Target, N-acetylmuramoyl-L-alanine amidase from Geomicrobium sp. JCM 19055: MERGGANVIMTRSNDTFIELVERARIANRANADLFISVHANAFPAASARGAETFYHPNDGPDSRRLATALQNRLVRDTGMNHRRVDPANFSVLRNTNMTASLIELGFVTNAGDASIMRQPGYPARAGEALYQGVLDFYR

Starting nanobody binder, numbered sequentially along its chain: QVQLVESGGGLVQAGGSLRLSCAASGSIYSILYMGWYRQAPGKQRELVAAISSDGDTYYADSVKGRFTLSRDNAKNTVYLQMNSLKPEDTAVYYCNVRQPDEYWGQGTQVTVSS

A model of the two together, with the target as the first chain:
Amino acid sequence: MERGGANVIMTRSNDTFIELVERARIANRANADLFISVHANAFPAASARGAETFYHPNDGPDSRRLATALQNRLVRDTGMNHRRVDPANFSVLRNTNMTASLIELGFVTNAGDASIMRQPGYPARAGEALYQGVLDFYR
Amino acid sequence: QVQLVESGGGLVQAGGSLRLSCAASGSIYSILYMGWYRQAPGKQRELVAAISSDGDTYYADSVKGRFTLSRDNAKNTVYLQMNSLKPEDTAVYYCNVRQPDEYWGQGTQVTVSS
């Protein structure tokens, strides 16, 4: 999706490790300005909840700033609890060579988070929130 | 990469206690989860206890009230205090860390005699 003159590649998780590495290679070949990977989280304790957004520890400050902008909009516009914005060594982030972020939308194992993500309008609201986060990053 | 060093296993009589520890070292970034699995002979590996970065804890029903998981974030170490041990707790116990790749220890044997 390109709005505002930036080339953004956004992916969803049904991911094997091989698929993640290949998606990073596709973004690199396309010279994407931003890479955003979108996932849902899980944990055996049903109390774990909230949206969390990650950047790679070895990236420059733009990846942290992108992650922060995406997280802020996602929390605000979907009603998901804020959990964290932190560095993490995800393969897809390690293997991309542009500003990149990975988003865990919420925990499918938490009843509250699952209820939000099951709403019929949720994909549109989450997608719009992430788009607005990209706009915030470029301001 | 990440190395996991487990300790504290051994032989103990039923009703006794053991404390397992697992220290993570190497290229440590944000650890997402730490925990313990166990595998008895002829059985599938099962999750015993896990702790998230925010302190959410999970215990298998078979160990609730007897086992306590704790974490020392400064040392990247997780501890499993095992009290009131039963012969059915006999298994190899494996440390598991997710960052987000999964790392496993080599396992430590726990044997509970009746």

The target site consisted mostly of loops, bearing F43, P44, S47, P57, R83, N89 and F90, with F54, R84 and P87 on strands and R94 on a helix. All structures and binding effects were computational predictions, with no experimental measurement involved. Each candidate carried replacements in the binder and was compared with the baseline, the best design up to that point.

With Y58→R in CDR2, the binder was predicted to bind far worse. The tyrosine had rested against target P44, whereas the arginine candidate could not be placed reliably. A flexible, charged side chain was probably a poor substitute for a ring against proline.

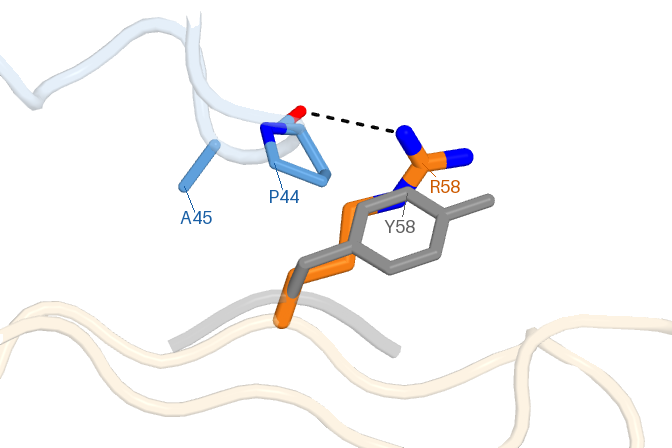
Y58→R near target P44 and A45, with the old side chain gray, the new one orange and target residues blue. Each close-up shows one of several predicted models, with close polar atoms joined by dashes; the description keeps to bonds found in a majority of the models.

Computed binding went down with I31→Y in CDR1 and S52→G in CDR2. I31 had only grazed target R84, and the tyrosine found no lasting partner, while glycine gave up most of the serine's contact with target F43. The binder shifted, gaining contact with target F90 but losing hydrogen bonds to target P87 and S47.

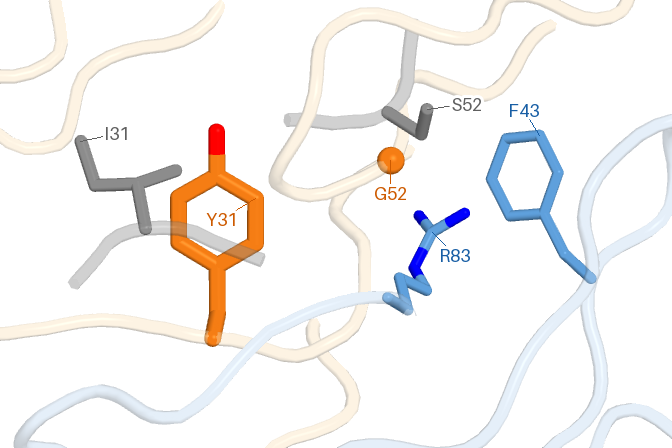
S52→G and I31→Y, with target F43 and R83.

The candidate combining L32→H in CDR1 and I51→K in CDR2 came out behind in the prediction. Histidine kept the contact with target F54 and added F90, position 51 stayed marginal to target F43, and binder D101 gained a salt bridge to target R94. These contacts did not explain the decline.

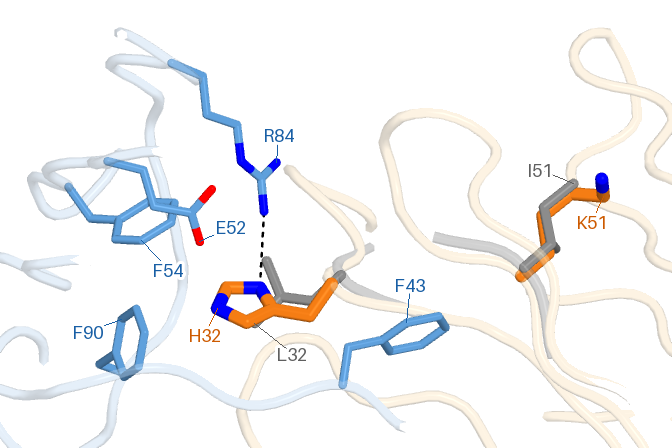
L32→H and I51→K, with target F43, F54, R84 and F90.

S52→H sent computed binding sharply down. Serine had sat against target F43, and no dependable pose emerged with histidine, suggesting too little room there for a ring.

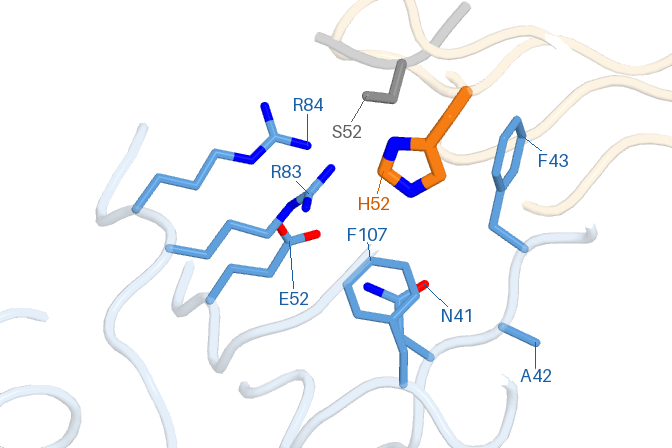
S52→H among target N41, F43, E52 and R83.

Y33→A in CDR1 with P100→Y in CDR3 was predicted to bind worse. Alanine still touched target F43. Proline had lain on target N89 and F90, while the new tyrosine kept F90 and reached L20 and H39 in place of N89. The wider reach brought no net benefit, although either replacement could have been responsible.

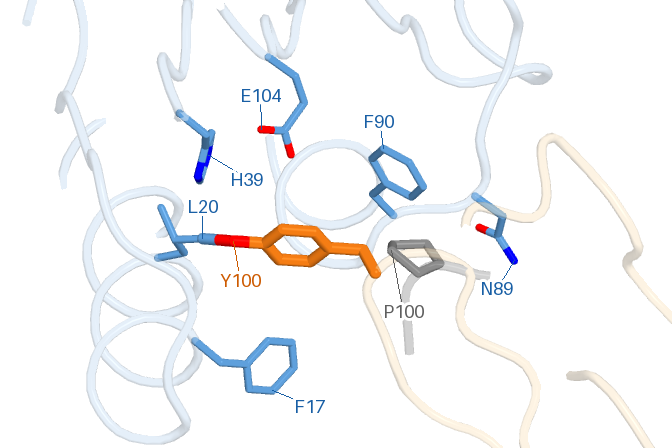
P100→Y with target L20, H39, N89 and F90.

A50→P in CDR2 with P100→G came out ahead in the prediction and became the baseline. Proline extended the contact at position 50 from target F43 to P44 as well. Glycine hardly met target N89 and F90, but its neighbors Q99 and D101 formed backbone hydrogen bonds with the N89 backbone, and binder L32 reached target F90. Added nonpolar contact and a more flexible CDR3 were both plausible causes.

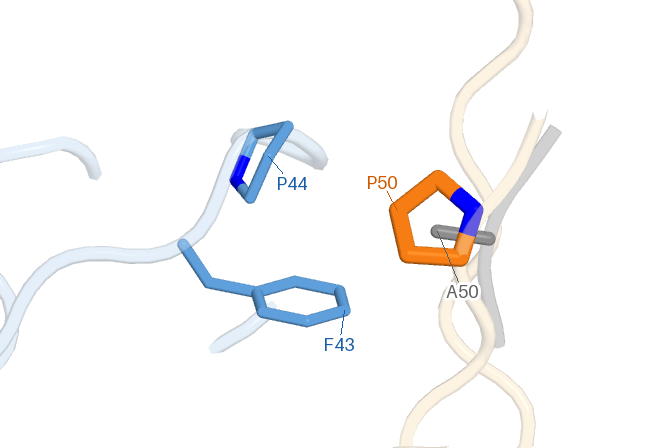
A50→P beside target F43 and P44.

T57→D in CDR2 left computed binding essentially unchanged and was not kept. Both side chains merely brushed target A45, consistent with a peripheral position. Hydrogen bonds from binder S30 to target P87 and from binder Y33 to target N41 disappeared at little apparent cost.

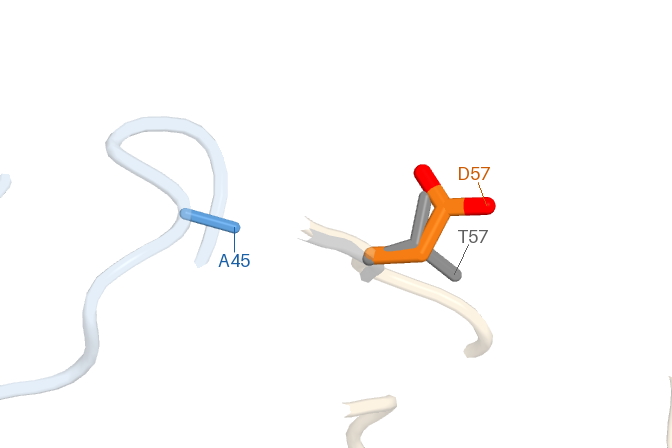
T57→D near target A45.

The candidate carrying L32→Y and S52→V fell far behind in the prediction. L32 had lain against target F54 and F90, and S52 against F43, but the new pose was too uncertain to read. Crowding by tyrosine or loss of the serine hydroxyl may have contributed.

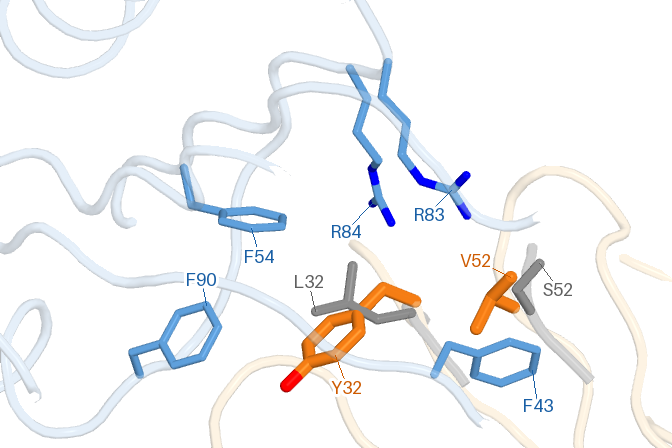
L32→Y and S52→V, with target F43, F54 and F90.

Computed binding dropped with P50→A and D56→S, both in CDR2. Alanine lost target P44. Serine retained the aspartate's contact with target F43 and hydrogen bond to S47, but lost A48 and the salt bridge to R83. New contacts with R83 from binder S53 and D54 apparently did not compensate.

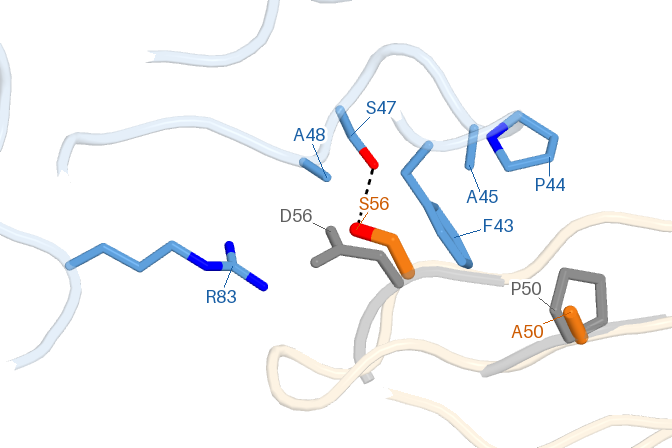
D56→S and P50→A, with target F43, P44, S47, A48 and R83.

With Y29→L in CDR1, the binder was predicted to bind better, and this candidate became the baseline. Tyrosine had contacted target P57 and P87. Leucine kept both and added H56, A88 and N89, while binder Q99 also settled against N89. The smaller, branched side chain seemed to fit this patch more closely than a flat ring.

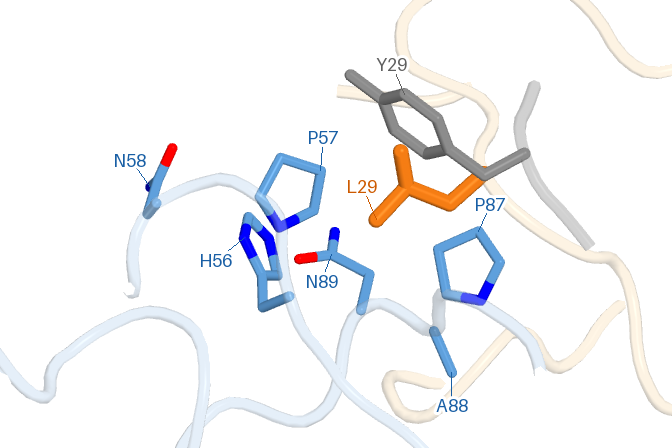
Y29→L among target H56, P57, P87, A88 and N89.

G100→R was predicted to bind far worse. Where glycine had made almost no contact, arginine formed salt bridges with target D15 and E104, hydrogen-bonded to H39 and the A40 backbone, and lay against F90 and L102. However, binder Q99 and D101 lost their backbone bonds to target N89. Accommodating the long side chain probably pulled CDR3 out of a more valuable pairing.

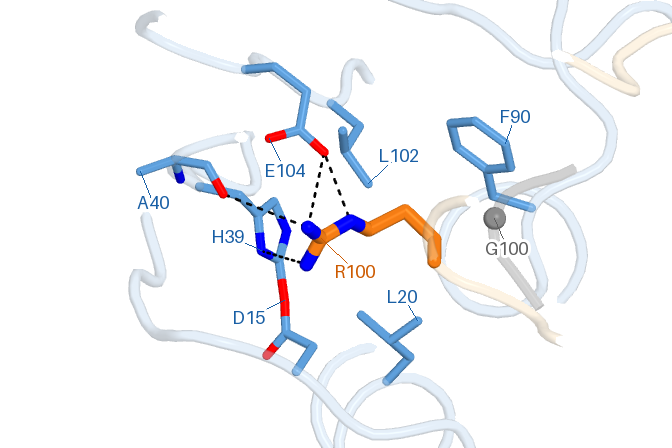
G100→R with target D15, H39, F90 and E104, the old binder laid onto the new pose.

S53→T in CDR2 came out level in the prediction, so serine stayed. Its hydrogen bond to target R84 gave way to a faint contact, suggesting that the bond contributed little.

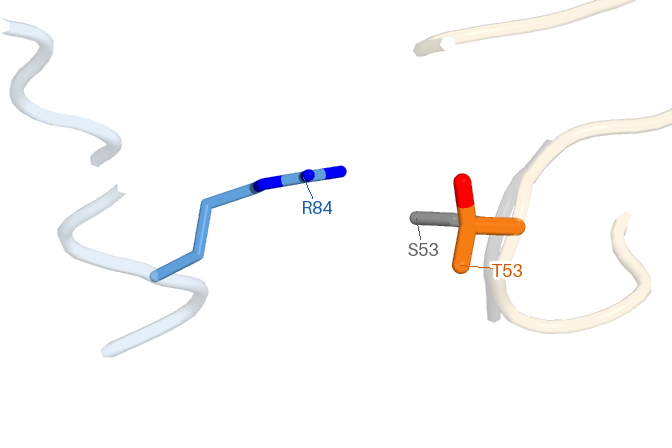
S53→T beside target R84.

D101→Q in CDR3 lowered computed binding. The backbone bond to target N89 survived, but the salt bridge to target R94 became a hydrogen bond, and binder Q99 no longer nestled against N89. The negative charge appeared to matter opposite this arginine.

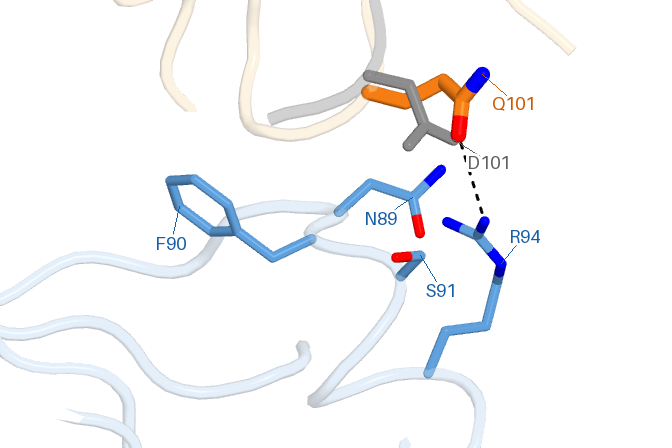
D101→Q with target N89, S91 and R94.

Computed binding went up with Y33→H and S52→T, and both were carried forward. Each position stayed against target F43, and histidine lacked the tyrosine's hydrogen bond to target N41, so the contacts did not account for the gain. Threonine has roughly the shape of the valine tried earlier but keeps a hydroxyl, a possible advantage that these paired replacements could not establish.

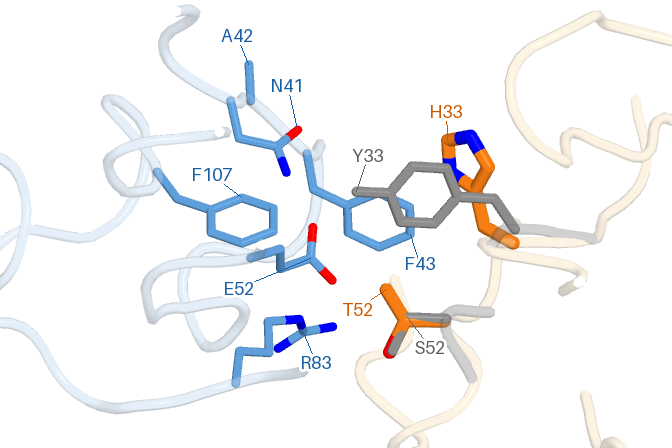
Y33→H and S52→T, with target N41 and F43.

The D56→M candidate came out behind in the prediction. Methionine touched target S47 and A48 but lost the F43 contact, the hydrogen bond to S47 and the salt bridge to R83. Together with the earlier serine candidate, this suggested that the site preferred a carboxylate to either a polar or a nonpolar neutral group.

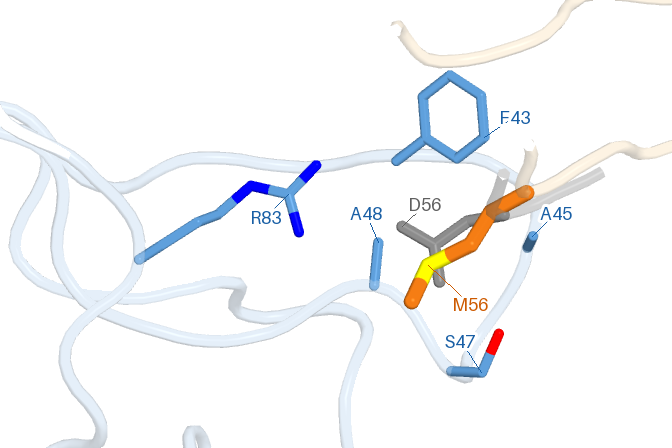
D56→M with target F43, S47, A48 and R83.

After I51→E, computed binding fell steeply and no credible pose remained. Isoleucine had scarcely touched target F43, so lost contact was an unlikely cause. This residue usually faces the nanobody core, where a charge could disturb the support for CDR2.

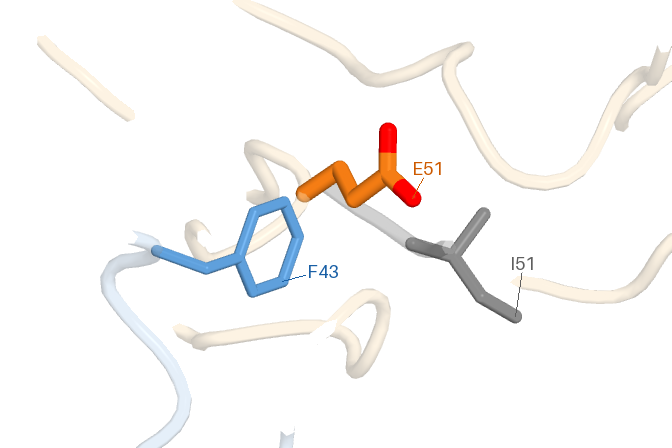
I51→E near target F43, with the variant laid onto the earlier design's pose.

L29→W with S53→G was predicted to bind worse. Tryptophan kept target P57, P87 and N89 but lost H56 and A88, and glycine gave up the hydrogen bond to target R84. Since that bond had seemed dispensable with threonine, the bulky ring was the likelier cause, although glycine could also have loosened CDR2.

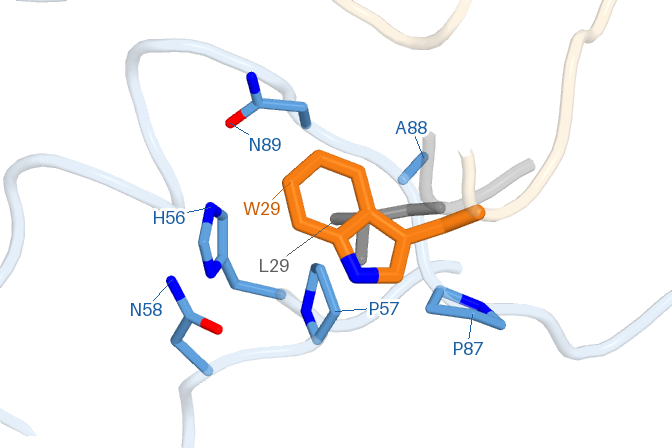
L29→W among target H56, P57, P87, A88 and N89.

D101→I came out far behind in the prediction, with no well-defined pose. Aspartate had paired with target R94 through its side chain and with N89 through its backbone. Unlike glutamine, isoleucine could offer the arginine no hydrogen bond, which may explain the larger decline.

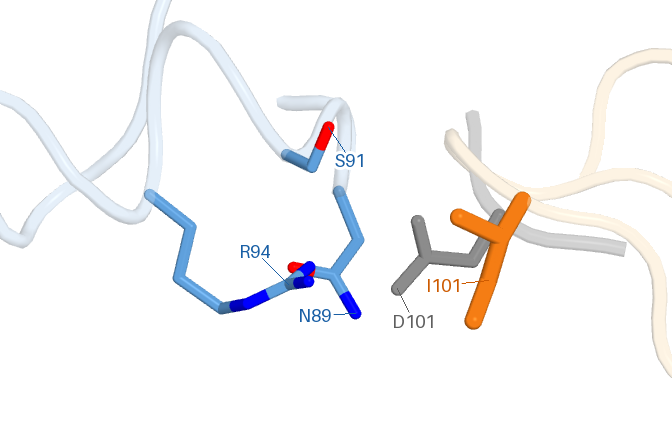
D101→I near target N89, S91 and R94, with the variant laid onto the earlier design's pose.

The best design carried Y29→L, Y33→H, A50→P, S52→T and P100→G. It had a confidently modelled interface and was predicted to bind far better than the starting nanobody.

Final binder: QVQLVESGGGLVQAGGSLRLSCAASGSILSILHMGWYRQAPGKQRELVAPITSDGDTYYADSVKGRFTLSRDNAKNTVYLQMNSLKPEDTAVYYCNVRQGDEYWGQGTQVTVSS

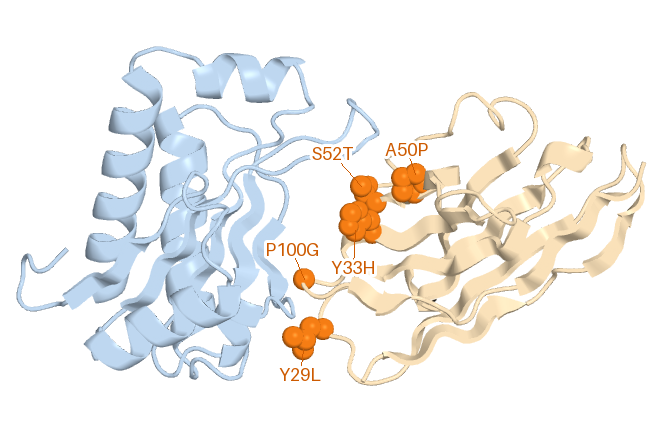
The final complex, with the target pale blue, the binder pale orange and side chains that differ from the start as orange spheres.

Overall, the predictions favored close nonpolar contacts supported by acidic residues facing target arginines. Around target F43 and P44, they favored binder Y58 together with H33, P50 and a small hydroxyl-bearing residue at 52, although the last three were only ever introduced in paired replacements. In CDR1, leucine suited the target P57 and P87 patch better than a large ring at position 29, and L32 covered target F54 and F90. Aspartates were preferred at binder 56, opposite target R83 and S47, and at 101, opposite target R94. Glycine at 100 accompanied the backbone pairing of CDR3 with target N89, while positions 53 and 57 tolerated the single replacements tried alone.

The predictions disfavored removing either aspartate's charge, placing a charge at binder 51 or arginine at 58, and putting bulky side chains at 52 or 100, even when those at 100 reached more of the target.